Scientist: The target is a DUF4174 domain-containing protein from Cytophagales, possibly just one domain of it: MEIPAPPLLDQYQWKNRLLLLYAPDEEDESYRNQSRELQKQERGLQQRDLLTFHIFGDKIVLPDGKILGQTDARDLRQHYVIPPKETAILLIGKDGGEKLRSRDLLTTERLFQTIDAMPMRRQEMREQE

The starting design is a 63-residue minibinder: MKLTEKEKKEMAKILKKGEKKIKKMSKKQRKMFYEYAQRAWKSAKPGEKEKALEEFLEEALDL

This is the structural model for those sequences.
Amino acid sequence: MEIPAPPLLDQYQWKNRLLLLYAPDEEDESYRNQSRELQKQERGLQQRDLLTFHIFGDKIVLPDGKILGQTDARDLRQHYVIPPKETAILLIGKDGGEKLRSRDLLTTERLFQTIDAMPMRRQEMREQE
Amino acid sequence: MKLTEKEKKEMAKILKKGEKKIKKMSKKQRKMFYEYAQRAWKSAKPGEKEKALEEFLEEALDL
């Protein structure tokens, strides 16, 4: 078992997979490209129980649009060892463990292939048949 | 579809591989973990249930 999820994310454990999209700020081009890529496949994200968090140097934007401040952003970055001046995306499994981290654009095709190969996702797909 | 007592014993034998990590979980985490373990078992075809549970353990516990 990985270190328990931080209090902010505890409510999602065993319910959702998390995408932690982090960047220095909202103006970063790589961040904008990654965010736009995810928005194109909203249904595919929902089918896999994915929620996206946006983590900046001074704030976090939650999946429902609420904004949390610098203390929460710092705590989350410390937990996942997120560099403050880099743009990247992290995939956190339902167990709370980090499954993938990418500094390059993560296409939804690659993301879904990664998730669909995971045992828990395979069992979820079996249950739907 | 309820697990038989035989199935529960078979699952427990496999789950023992992760008992040290499972004991570190909170009560709430352990409940959700076991629910997912049962889903892995129940969803798998006969003859594939042990493999499905073992794969779940490898993902959920980093074994």

Where do they meet?

Colleague: Binder helices 2 and 3 gather around the target's loop residue Trp14 and a helical stretch from Pro119 to Glu127. The binder's Met32, Phe33, Tyr36 and Phe56 surround Trp14, while its Arg39 and Glu55 form salt bridges to target Glu127 and Arg122. All structures and outcomes here are computed, so experiments might disagree.

Scientist: What does F56N, in helix 3, do?

Colleague: It is expected to hurt. Phe56 lies against the target's Trp14 and Met120, whereas asparagine hydrogen-bonds to Gln123. Binder Ala60 gains contact with Trp14, but the lost hydrophobic cover probably matters more. The starting design remains the current lead.

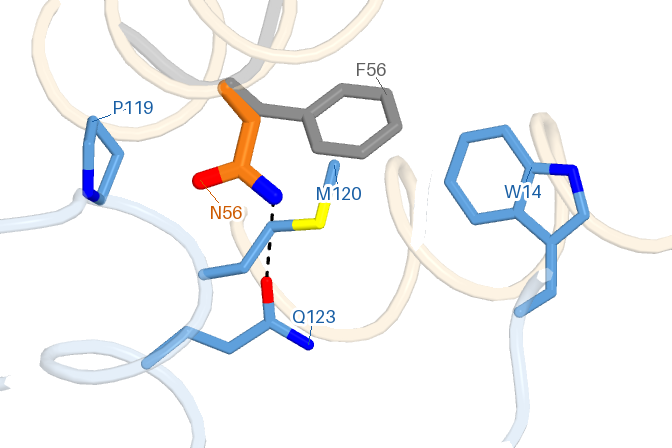
F56N, with the old side chain gray, the new one orange, and target Trp14, Pro119, Met120 and Gln123 blue. Throughout, dashed lines are the polar contacts of just the one model drawn; only those that persist from model to model count as bonds in the text.

Scientist: And A44W, in the binder's loop?

Colleague: That is expected to hurt badly. Alanine only grazes target Arg126, and with tryptophan the binder has no reliable predicted placement. The large ring may not fit.

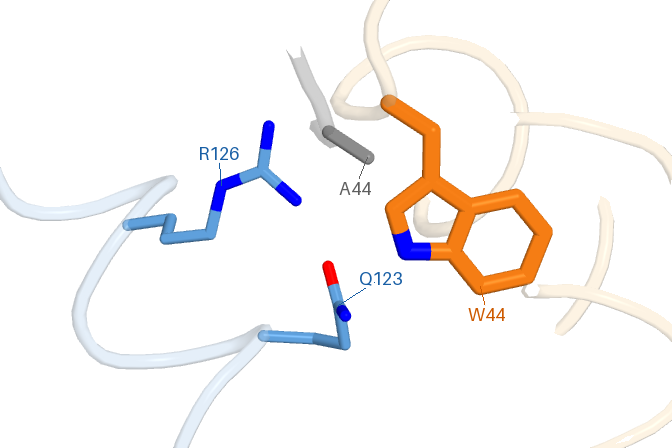
A44W with target Gln123 and Arg126.

Scientist: What about A44S?

Colleague: Little change is expected. Serine adds a hydrogen bond to target Arg126, and binder Ala60 meets target Trp14, without a clear benefit. A small residue seems tolerated here, but the current lead keeps alanine.

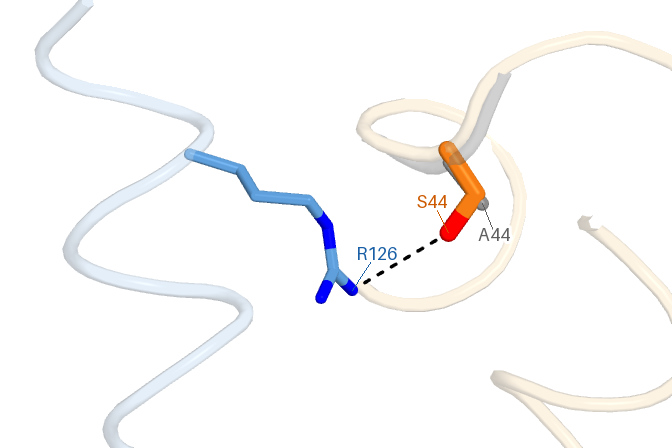
A44S with target Arg126.

Scientist: How does F33Y/R39Y, in helix 2, fare?

Colleague: The pair is expected to hurt greatly. Phe33 originally rests on target Trp14, and Arg39 pairs with target Glu127. The variant cannot be placed with confidence, so the added hydroxyl, the lost charge or both could be responsible.

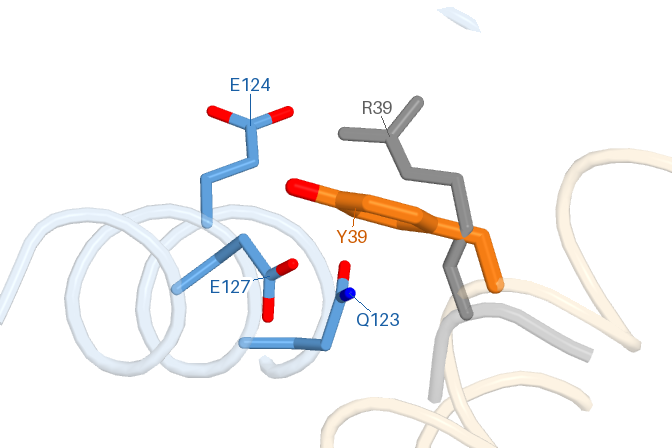
R39Y with target Gln123, Glu124 and Glu127.

Scientist: And Q29N, in the same helix?

Colleague: This mutation is expected to help. Glutamine hydrogen-bonds to target Gln13, while asparagine bonds to both Gln13 and Trp14. The shorter side chain seems to position its amide better against that loop, although binder Tyr36 loses its packing with target Gln123 and its bond to Glu124. This becomes the current lead.

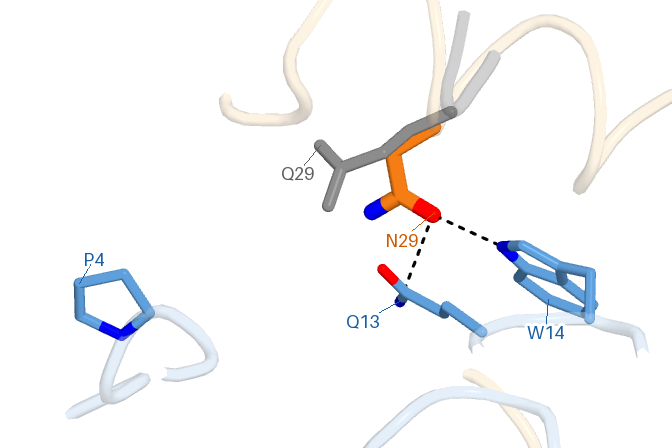
Q29N with target Pro4, Gln13 and Trp14.

Scientist: What comes of N29T/E55N?

Colleague: It is expected to hurt. Threonine loses both of Asn29's hydrogen-bond partners. In helix 3, Asn55 still touches target Pro119 but lacks the charge for Glu55's salt bridge to Arg122. Either loss might outweigh the new bonds from binder Tyr36 and Ser43 to target Glu124 and Arg126.

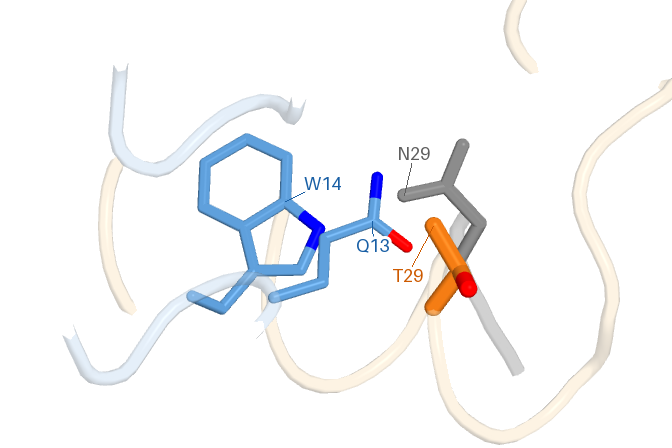
N29T with target Gln13 and Trp14.

Scientist: What does R39K do?

Colleague: That step is expected to hurt. Lysine keeps the positive charge but only brushes target Gln123 and Glu127, losing the salt bridge. Arginine's longer reach and broad guanidinium group probably suit this gap. The backbone hydrogen bond between binder Tyr36 and target Gln123 also goes.

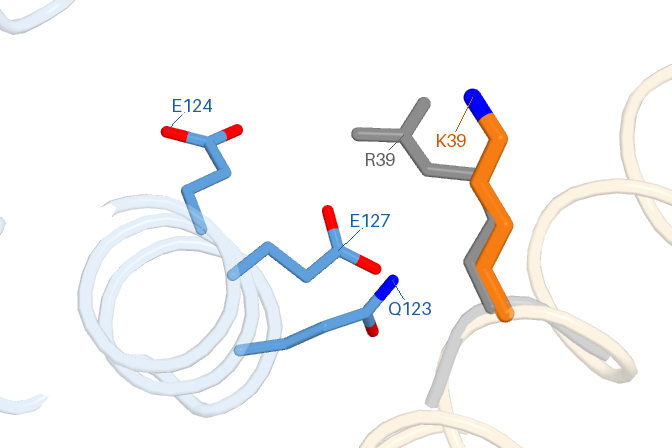
R39K with target Gln123, Glu124 and Glu127.

Scientist: And R39K/A40Y, both in helix 2?

Colleague: Together they are expected to hurt severely. Ala40 scarcely reaches target Gln123 and Arg126, while tyrosine lies against Pro119 and Gln123 and bonds to the Pro119 backbone. However, the R39K losses recur, and binder Ser43 also loses its bond to target Arg126. Since R39K alone costs less, tyrosine seems to add harm, perhaps by displacing its neighbours.

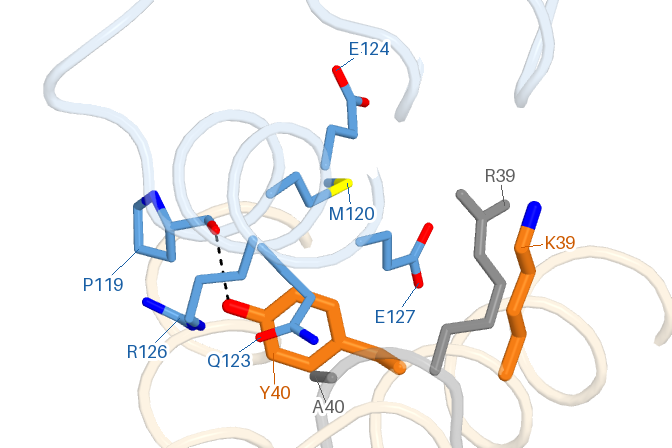
R39K/A40Y with target Pro119, Met120, Gln123, Glu124, Arg126 and Glu127.

Scientist: How about S43N, further along that helix?

Colleague: It is expected to hurt. Both residues contact target Glu127, but asparagine moves the hydrogen bond from Arg126 to Glu127. The backbone bond with target Gln123 also shifts from binder Tyr36 to Ala40. Serine's short hydroxyl may better preserve the local arrangement.

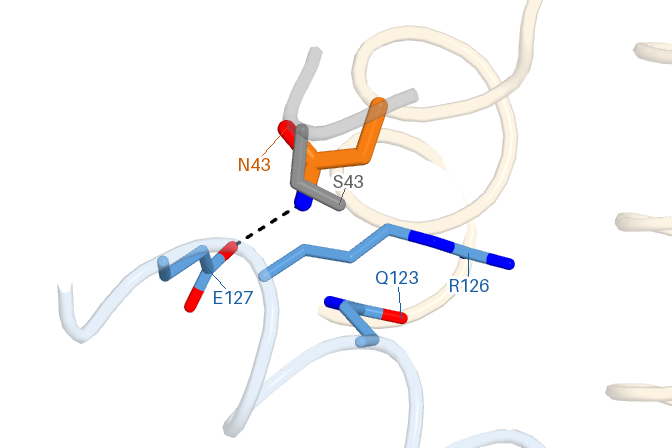
S43N with target Gln123, Arg126 and Glu127.

Scientist: What happens with A60F, in helix 3?

Colleague: This is expected to hurt a great deal. Alanine sits just within reach of target Trp14, Asp95 and Met120. Phenylalanine leaves no trustworthy model of the complex, possibly because its ring overfills that space.

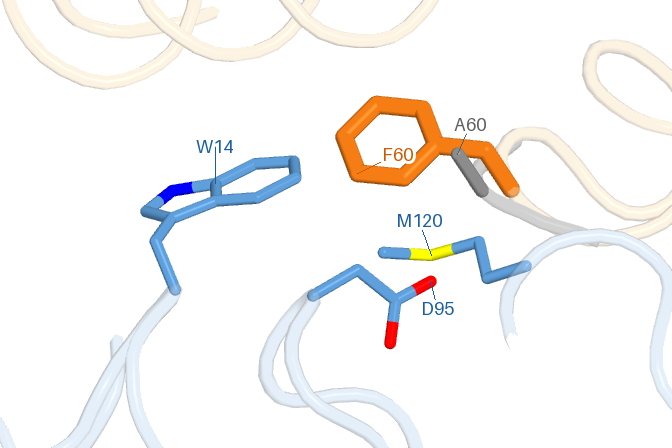
A60F with target Trp14, Asp95 and Met120.

Scientist: And next door, E59K?

Colleague: The mutation is expected to hurt sharply. Glu59 nestles against target Pro119 and Met120, hydrogen-bonds to the Met120 backbone and makes a backbone bond with Lys99. The lysine variant's placement is uncertain. A carboxylate plausibly suits the exposed backbone NH at the start of this target helix, whose hydrogen bond lysine's side chain cannot accept.

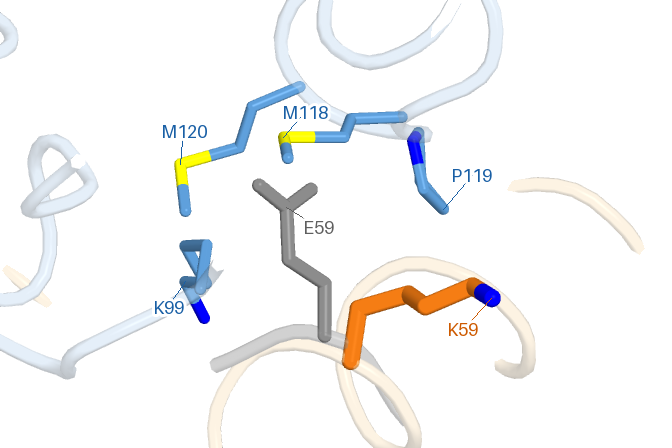
E59K laid onto the earlier design's pose, with target Lys99, Met118, Pro119 and Met120.

Scientist: What about F33H?

Colleague: It is expected to hurt substantially. Histidine still contacts target Trp14, but binder Phe56 no longer does. The smaller, more polar ring may support the hydrophobic cluster poorly.

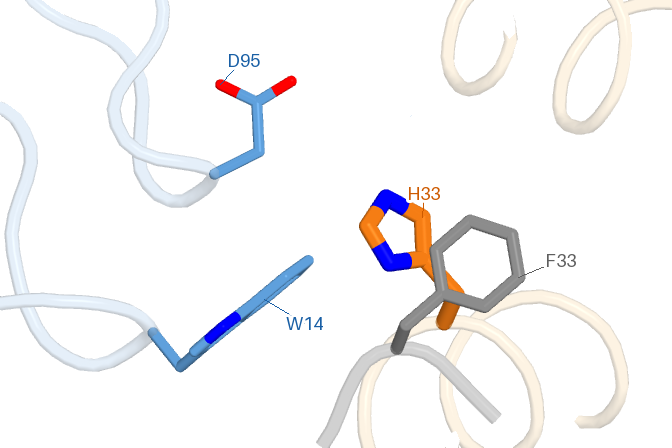
F33H with target Trp14 and Asp95.

Scientist: How does N29D/S43A compare with the current lead?

Colleague: That combination is expected to hurt. Aspartate lacks asparagine's amide donor and loses the bonds to target Gln13 and Trp14. Alanine gives up serine's bond to target Arg126 and its packing against Glu127. Binder Tyr36 also loses its backbone bond with target Gln123. Neither mutation can be singled out, and the current lead still carries only Q29N.

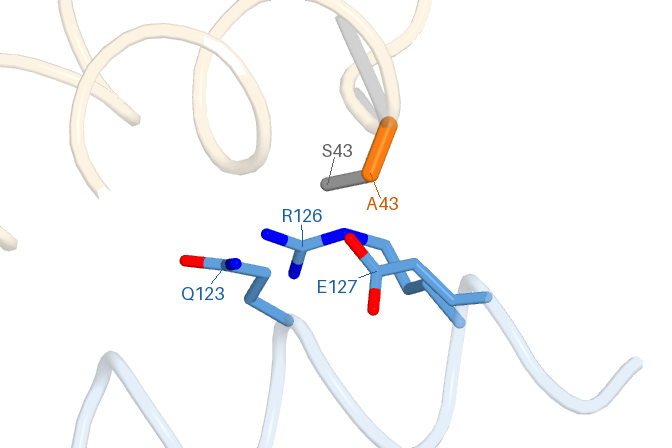
S43A with target Gln123, Arg126 and Glu127.

Scientist: What does A60V do?

Colleague: It is expected to help. Valine packs against target Asp95, which alanine hardly reaches, though binder Phe56 loses contact with target Trp14. Given the phenylalanine result, this space seems to favor a modest increase in bulk. Val60 joins the current lead.

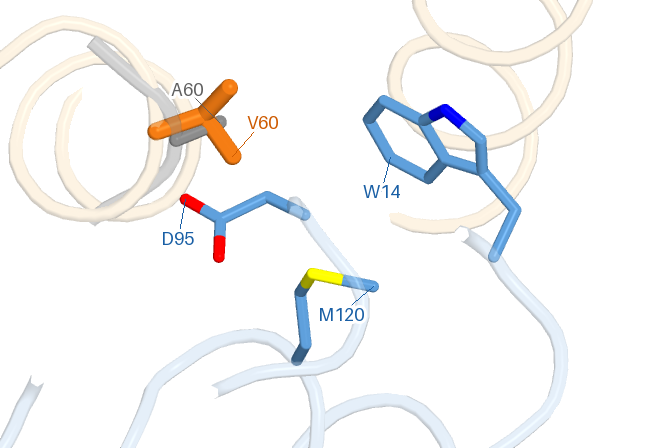
A60V with target Trp14, Asp95 and Met120.

Scientist: And M32G/Y36W, in helix 2?

Colleague: This step is expected to help. Glycine gives up most of methionine's contact with target Trp14. Tryptophan keeps tyrosine's bond to the Trp14 backbone and its packing with Trp14 and Met120, adding contacts with target Lys94, Gln123 and Glu124 and a backbone bond with Gln123. Binder Asn29 gains a backbone bond with Trp14, while binder Phe56 and Ser43 settle against target Trp14 and Glu127, respectively. Removing methionine may make room for the broader ring, but neither mutation is tested alone. Both are carried forward.

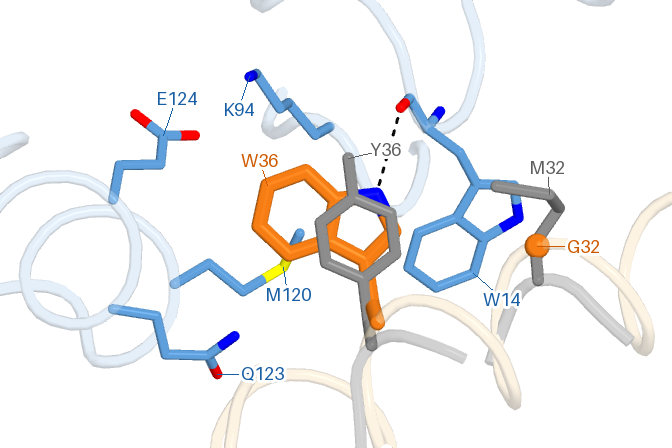
M32G/Y36W with target Trp14, Lys94, Met120, Gln123 and Glu124.

Scientist: What about F33K?

Colleague: It is expected to hurt heavily. Lysine still lies against target Trp14, but that residue loses its hydrogen bonds with binder Asn29 and its contact with binder Phe56. As with histidine, touching Trp14 seems insufficient without phenylalanine's nonpolar ring to organize the neighbours.

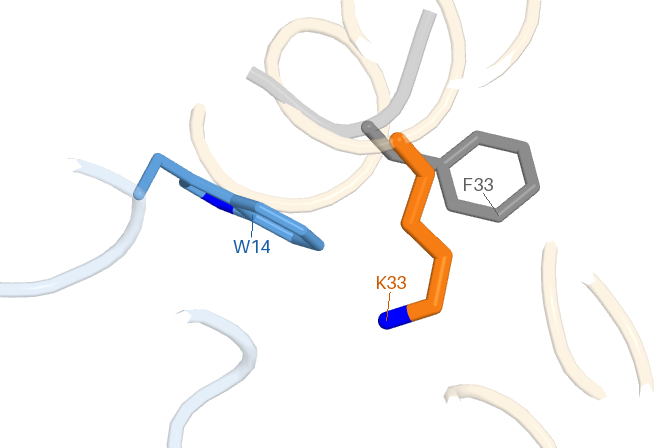
F33K with target Trp14.

Scientist: Which design comes out best overall?

Colleague: The one carrying Q29N/M32G/Y36W/A60V, predicted to be far better than the start, with a confidently modelled interface: MKLTEKEKKEMAKILKKGEKKIKKMSKKNRKGFYEWAQRAWKSAKPGEKEKALEEFLEEVLDL

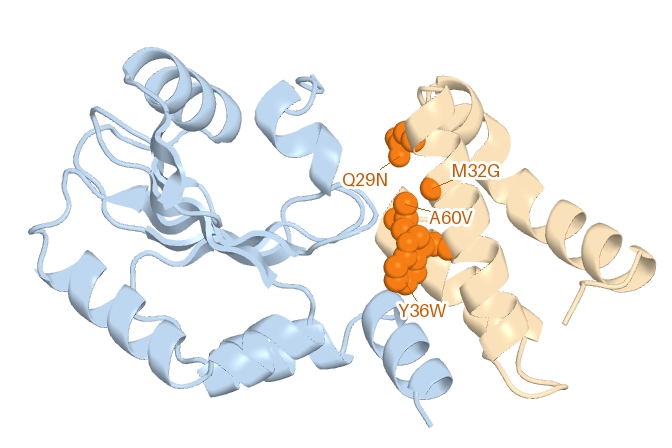
The final complex, with the target pale blue, the binder pale orange and side chains that differ from the start as orange spheres.

Scientist: So what does this target want from a binder?

Colleague: The predictions favor a hydrophobic cluster around target Trp14 and Met120. On the binder, that means phenylalanines at 33 and 56, a compact valine at 60, and tryptophan at 36 together with glycine at 32. Around it, they favor polar side chains of particular reach: Asn29 for target Gln13 and Trp14, Arg39 for Glu127, Ser43 for Arg126, Glu59 for the Met120 backbone, and probably Glu55 for Arg122.

They disfavor polar replacements at binder positions 33 and 56, large rings at 44, 60 and probably 40, and lysine at 39 or 59. An added hydrogen bond is no assurance of a predicted gain, especially when it costs existing contacts.